Side-chain swaps in a nanobody against BB0238

A proline set between two phenylalanines in a loop was the most distinctive residue of this site on BB0238, a protein from Borreliella burgdorferi.

Target sequence, possibly a single domain: GAMGAPKIEYIAQRERSKNQDKIIKFQFGKFARALISRNFDLFDSVIADKVNVMGQFESKNDFISTLSSASSKADADELEYLSVDDYYDLKSLKISKSNDTSFAVNVNAKKNDVTKNFPFWKERQTLIFTTEDDNNWFLSSIN

Starting nanobody: QVQLQESGGGLVQPGGSLRLSCAASGTTSSLRLMGWYRQAPGKERELVASIFPNGYTNYAESVEGRFTISRDNVKNTLYLQMNSLKPEDTAMYYCRDFKTDSWGQGTQVTVSS

The predicted pose of the binder on its target:
Amino acid sequence: GAMGAPKIEYIAQRERSKNQDKIIKFQFGKFARALISRNFDLFDSVIADKVNVMGQFESKNDFISTLSSASSKADADELEYLSVDDYYDLKSLKISKSNDTSFAVNVNAKKNDVTKNFPFWKERQTLIFTTEDDNNWFLSSIN
Amino acid sequence: QVQLQESGGGLVQPGGSLRLSCAASGTTSSLRLMGWYRQAPGKERELVASIFPNGYTNYAESVEGRFTISRDNVKNTLYLQMNSLKPEDTAMYYCRDFKTDSWGQGTQVTVSS
Repeated sequence: GAMGAPKIEYIAQRERSKNQDKIIKFQFGKFARALISRNFDLFDSVIADKVNVMGQFESKNDFISTLSSASSKADADELEYLSVDDYYDLKSLKISKSNDTSFAVNVNAKKNDVTKNFPFWKERQTLIFTTEDDNNWFLSSIN
Repeated sequence: QVQLQESGGGLVQPGGSLRLSCAASGTTSSLRLMGWYRQAPGKERELVASIFPNGYTNYAESVEGRFTISRDNVKNTLYLQMNSLKPEDTAMYYCRDFKTDSWGQGTQVTVSS
């Protein structure tokens, strides 16, 4: 009531939002590490069942296949020495809430010997993470 | 299975233009993510341009502003318009359907005076 109920709810909402931002940053990191390692299981754990790629919906398996077919086996061995910083300018990373079930990660991306062959790889990317259960967040769009 | 056939390559002088075509057959009428790659002697195959069903396009930095990818959905044909050609554009050019991981046989582009 008048004693501070709005303030208490504000504090609780702020703490929930900080926790969600941490989760989204972790999920973005997982996607980036999957790109580096070409780890199919890691991709599977972070990508939604359907993903919007540059305005076109793809199944998870089709999207992972696209990511996997963009490089040779020799390129896969070379990926062991790359880091996230070779793919993304992490200082540019900004996370914003779109709504209660959707967050946007805006980040500048880098071209390298691997990503130059990805058909969707843009210098400025927006990755959308969504949830159906408030606990599990998945990449559902990359633009 | 999708079958892809490239054509339109040839010999051209620096600054000239060529238009490559890639006819697709053995698929439904809907086109998927497609692209053009190229491979110069002694080099790895590299992506030149890609086009999504919704029309979004992406280009290698070395060709942006000079090359244009497009398609004709009625003819199931992918195009690459190459303007202001340079000797470093000399390569075998291939079209690719990413969903089926299908490739054409290639068409040679040679830029030389």

All structures and binding outcomes came from prediction, not measurement. Residues were numbered sequentially along each chain, with no antibody scheme. Each step altered the best binder so far, called the reference.

Step 1. Swapping P to A at position 53 and N to E at position 54 made the binder inferior to the reference in predicted binding. Neither design had a reliable placement on the target, so contacts could not explain these CDR2 swaps.

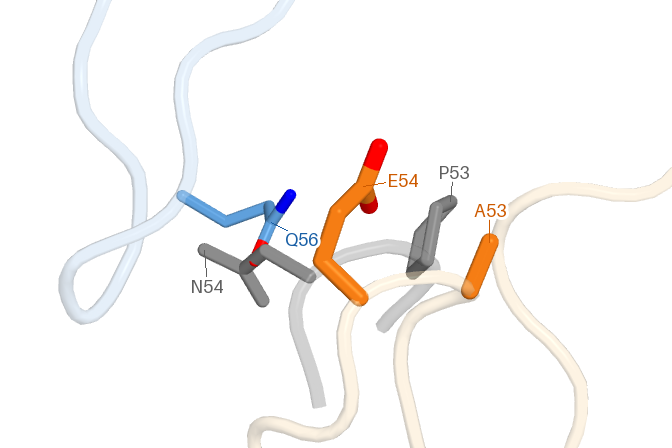
P to A at 53 and N to E at 54 near target Q56, the old binder laid onto the new pose, with old side chains gray, new ones orange and target residues blue. Dashes in these pictures mark polar contacts in a single prediction; the text counts only contacts that most of the models share.

Step 2. Bearing L to K at position 33 and R to K at position 96, the binder was predicted to bind less strongly. Its placement remained uncertain, leaving these CDR1 and CDR3 swaps unexplained, and the starting design stayed the reference.

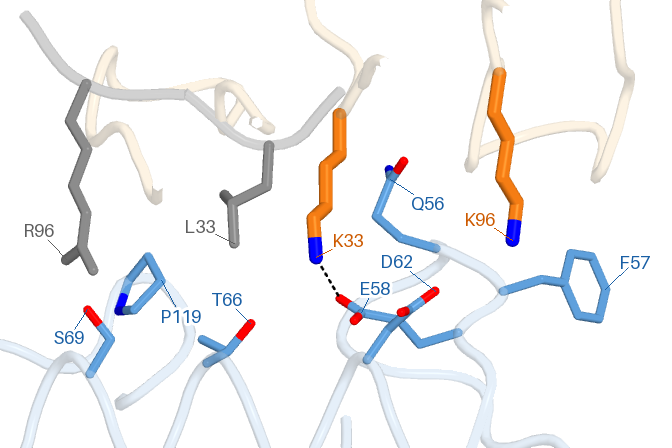
L to K at 33 and R to K at 96, with target E58, T66, S69 and P119.

Step 3. For P to L at position 53, predicted affinity was far higher, and the swap was kept. The binder now settled into a definite pose, with its L53 backbone hydrogen-bonded to target Q56. Proline restricts the backbone and lacks an amide hydrogen, so removing it plausibly let CDR2 pair with the target strand. In step 1, the accompanying swap may have masked a similar benefit from alanine.

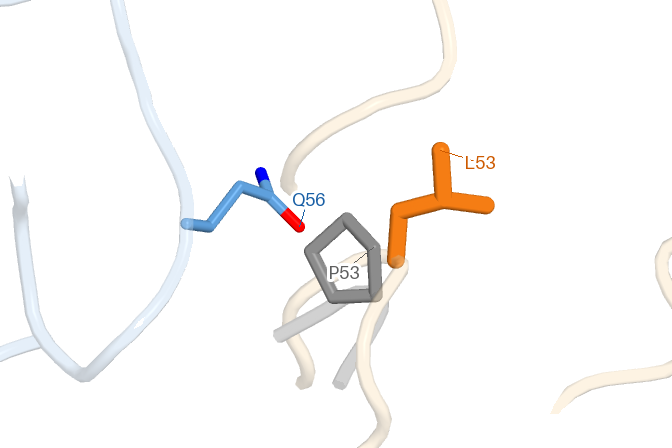
P to L at 53 beside target Q56.

Step 4. The variant with N to P at position 54 and Y to E at position 56 was predicted to bind far worse and had no dependable pose. In the reference, binder N54 hydrogen-bonded to the backbone of target M54 and G55 and, through its own backbone, to Q56. Binder Y56 rested on target M54. Proline could have disrupted the bonds, or glutamate the nonpolar packing.

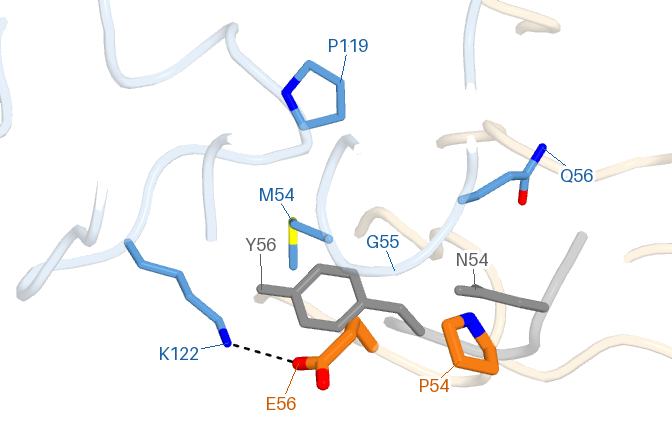
N to P at 54 and Y to E at 56, with target M54, G55 and Q56.

Step 5. Swapping Y to R at position 56 and Y to W at position 59 left the binder far inferior in predicted binding, with no clear placement. Binder Y56 had lain against target M54, while Y59 only grazed target K111. Losing the ring at 56 seemed the likelier cause, though neither swap was tested alone.

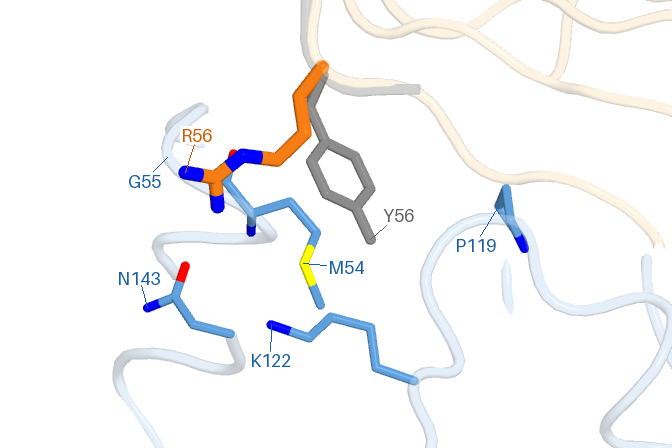
Y to R at 56, laid onto the earlier pose, near target M54, P119 and K122.

Step 6. With S to E at position 50 and F to I at position 98, the binder was expected to bind far less strongly and could not be placed reliably. Binder S50 in CDR2 and F98 in CDR3 had both pressed on target P119, and S50 had hydrogen-bonded to its backbone. Either swap might have spoiled that fit.

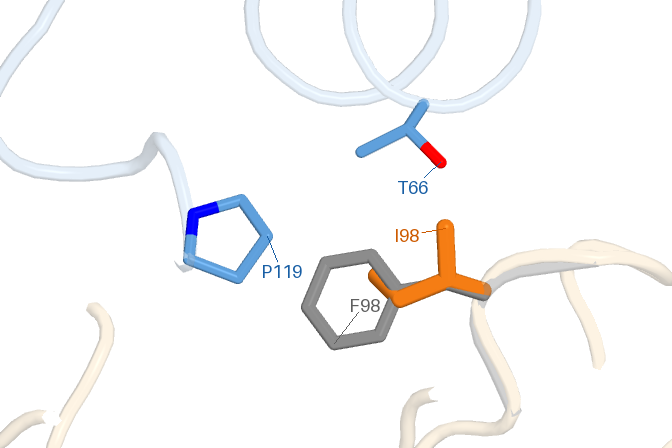
F to I at 98, laid onto the earlier pose, with target T66 and P119.

Step 7. For N to S at position 54, computed affinity was far lower, and the pose became uncertain. Serine is also polar, but it was probably too short to reproduce the asparagine amide's bonds to the backbone of target M54 and G55.

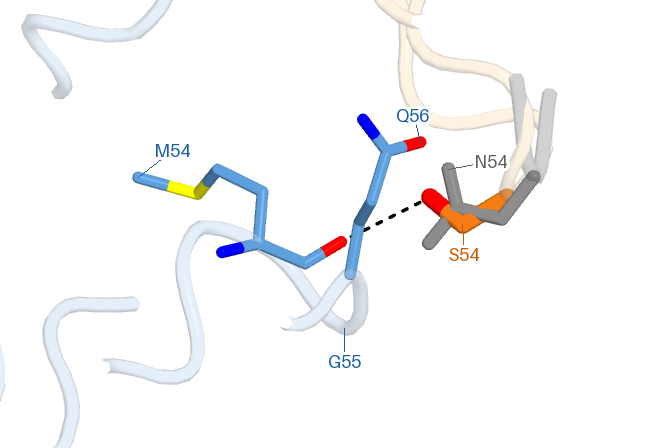
N to S at 54 beside target M54, G55 and Q56.

Step 8. The variant with T to I at position 28 and L to I at position 53 was predicted to bind better and became the reference. Binder position 28, in CDR1, made no lasting contact before or after. Binder I53 kept the backbone bond to target Q56, while F52 lost its packing against target M54. These contacts did not explain the gain.

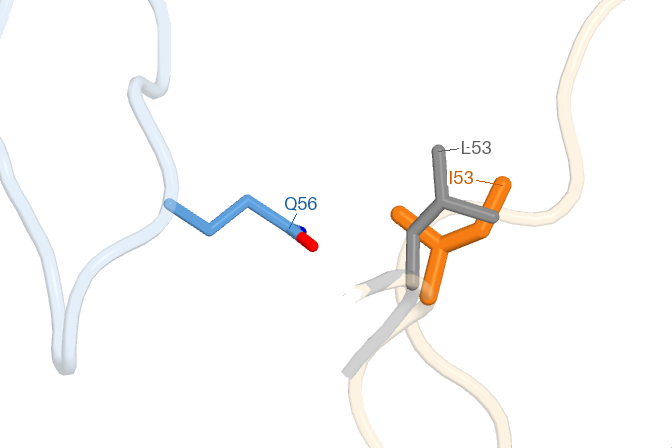
L to I at 53 beside target Q56.

Step 9. Swapping S to N at position 30 and R to Y at position 32 made predicted binding far inferior and left no trustworthy pose. Binder S30 had made no consistent contact, but R32 had formed salt bridges with target E58 and D62 and a backbone hydrogen bond to Q56. Neutral tyrosine presumably left that acidic patch without a partner.

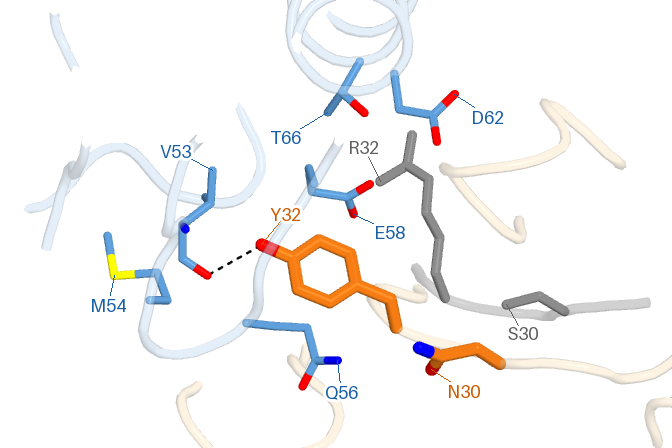
S to N at 30 and R to Y at 32, with target Q56, E58 and D62.

Step 10. Carrying L to F at position 33 and F to L at position 98, the binder was predicted to bind far less strongly and lost its defined placement. Both original side chains had leaned on target P119. The exchange preserved their hydrophobic character, suggesting that shape also mattered here.

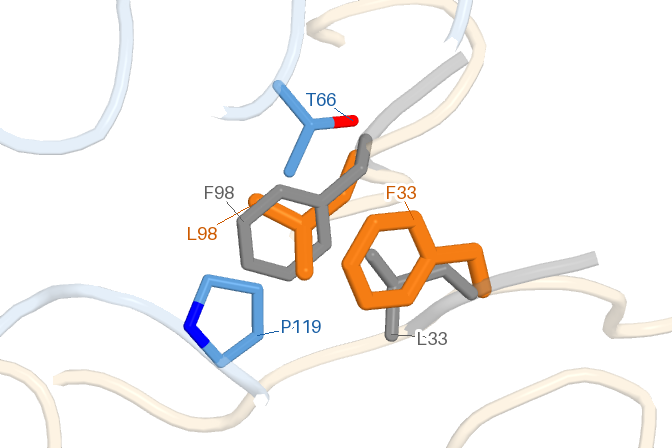
L to F at 33 and F to L at 98, laid onto the earlier pose, with target T66 and P119.

Step 11. For L to M at position 33 and I to Y at position 53, modelled affinity was higher, and both were carried forward. Binder M33 lay against target E58, whereas L33 had touched P119, and Y53 retained the backbone bond to target Q56. The binder's framework Y37 gained packing and a hydrogen bond with target N117, and its F52 returned to target M54. Flexible methionine may have eased the fit, but the swaps were not separated.

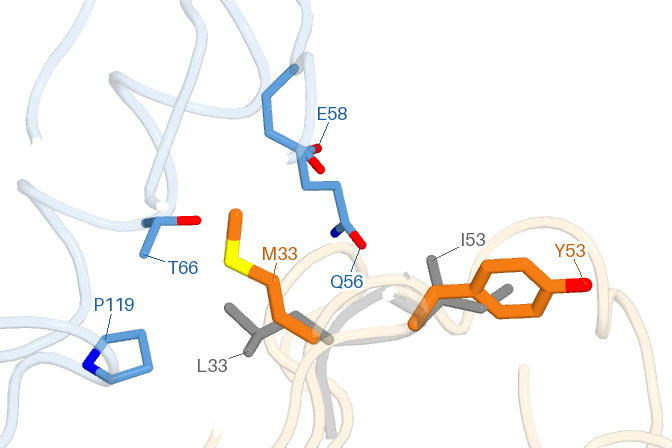
L to M at 33 and I to Y at 53, with target Q56, E58, T66 and P119.

Step 12. The variant with S to N at position 30 was predicted to bind about as well, and the reference stood. Neither side chain held a steady contact with the target. Although the background had changed, this pointed to the loss of binder R32 as the problem in step 9.

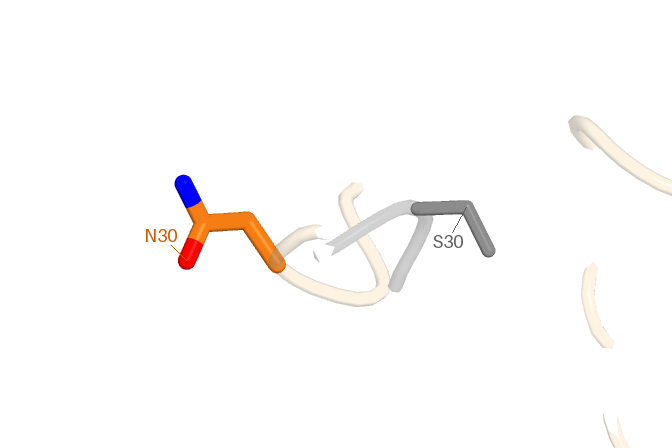
S to N at 30, the old binder laid onto the new pose, with no target residue close enough to draw.

Step 13. Swapping D to S at position 101, in CDR3, made the binder far inferior in predicted binding. Binder D101 had only brushed target S69, whereas S101 hydrogen-bonded to it and binder R96 gained packing there. Packing was lost between binder R32 and target E58, and between binder Y56 and target F120. These mixed changes did not readily explain so large a drop, though the missing charge may have mattered.

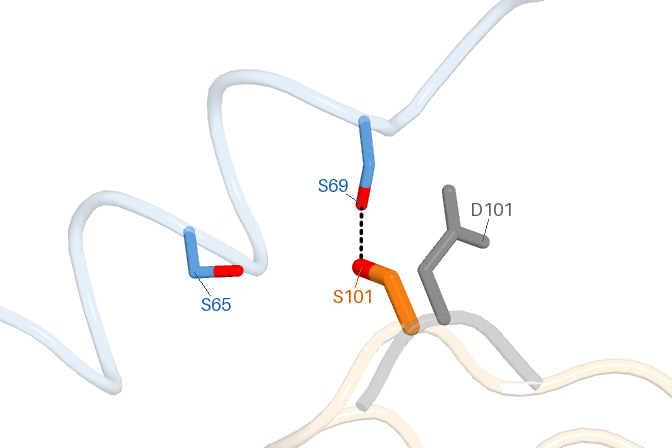
D to S at 101, with target S65 and S69.

Step 14. Bearing S to L at position 50, the binder was expected to bind far less strongly, and no convincing pose emerged. Leucine lacks the hydroxyl that suited bonding to the backbone of target P119, and its bulk probably crowded that loop. Glutamate in step 6 may have met a similar limit.

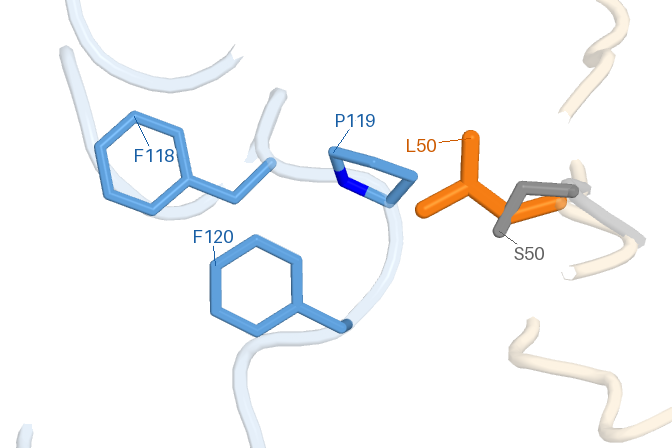
S to L at 50, laid onto the earlier pose, with target F118, P119 and F120.

Step 15. For Y to L at position 53 and R to H at position 96, predicted affinity was higher, and both were kept. Binder L53 preserved the backbone bond to target Q56. Binder R96 had hydrogen-bonded to target S69, whereas H96 bonded to and rested against K73. Binder M33 and F98 gained packing on target T66, Y37 shifted its packing from target N117 to K73, and L47 lost a backbone bond to target N117. Largely neutral histidine plausibly suited the lysine better than arginine did, though neither swap could be credited alone.

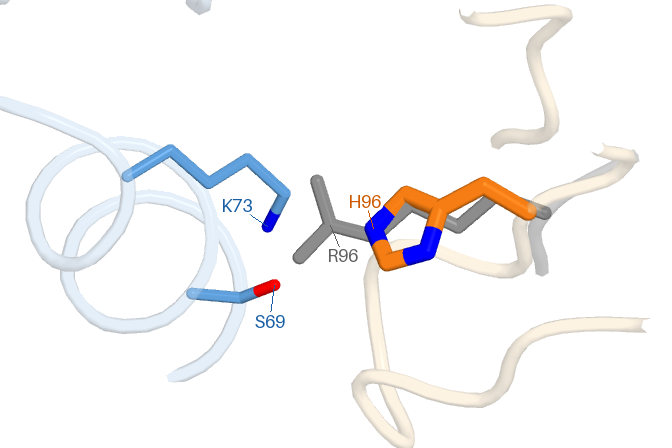
R to H at 96, with target S69 and K73.

Step 16. The variant with S to L at position 50 and Y to W at position 56 was predicted to bind far worse and lacked a reliable pose. Binder S50 had held target P119, and Y56 had lain against target M54 and F120. Leucine alone had been damaging in step 14, so this said little about tryptophan.

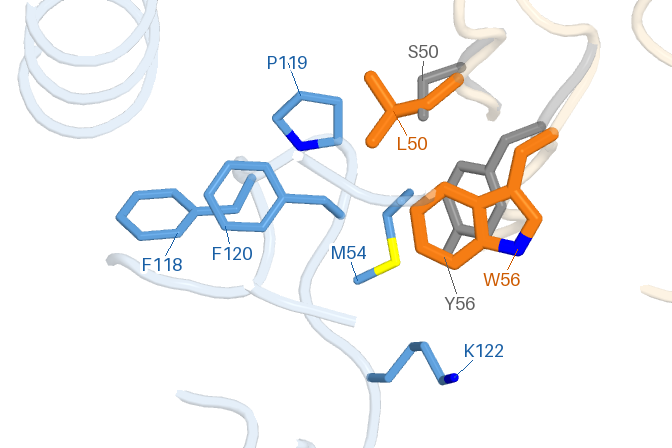
S to L at 50 and Y to W at 56, laid onto the earlier pose, with target M54, P119 and F120.

The best design came from step 15 and was predicted to bind far better than the start, with a confidently modelled interface. It carried T to I at position 28, L to M at position 33, P to L at position 53 and R to H at position 96.

Final nanobody: QVQLQESGGGLVQPGGSLRLSCAASGTISSLRMMGWYRQAPGKERELVASIFLNGYTNYAESVEGRFTISRDNVKNTLYLQMNSLKPEDTAMYYCHDFKTDSWGQGTQVTVSS

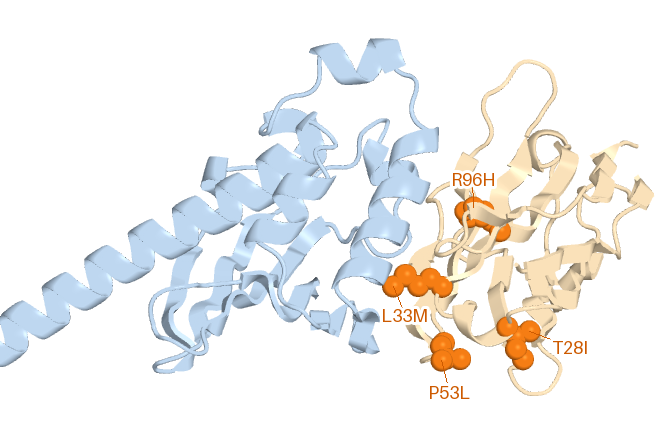
The final complex, with the target pale blue, the binder pale orange and side chains that differ from the start as orange spheres.

Along target residues M54 to Q56, the predictions favored a binder with asparagine at 54 for hydrogen bonding and aromatic rings at 52 and 56 for packing. At binder position 53, leucine, isoleucine and tyrosine all supported the backbone bond. Around target P119, the favored residues were a small, hydrogen-bonding serine at 50 and phenylalanine at 98, with flexible methionine at 33 reaching target V53, E58 and T66.

The predictions also favored complementary charges. In the final model, binder R32 paired with target E58 and binder K99 with target D62, while binder H96 and D101 met target K73. They argued against proline at binder position 53, bulk at 50, and replacing the binder's N54 or D101. Less directly, through paired swaps, they warned against removing the positive charge at 32 or the rings at 56 and 98.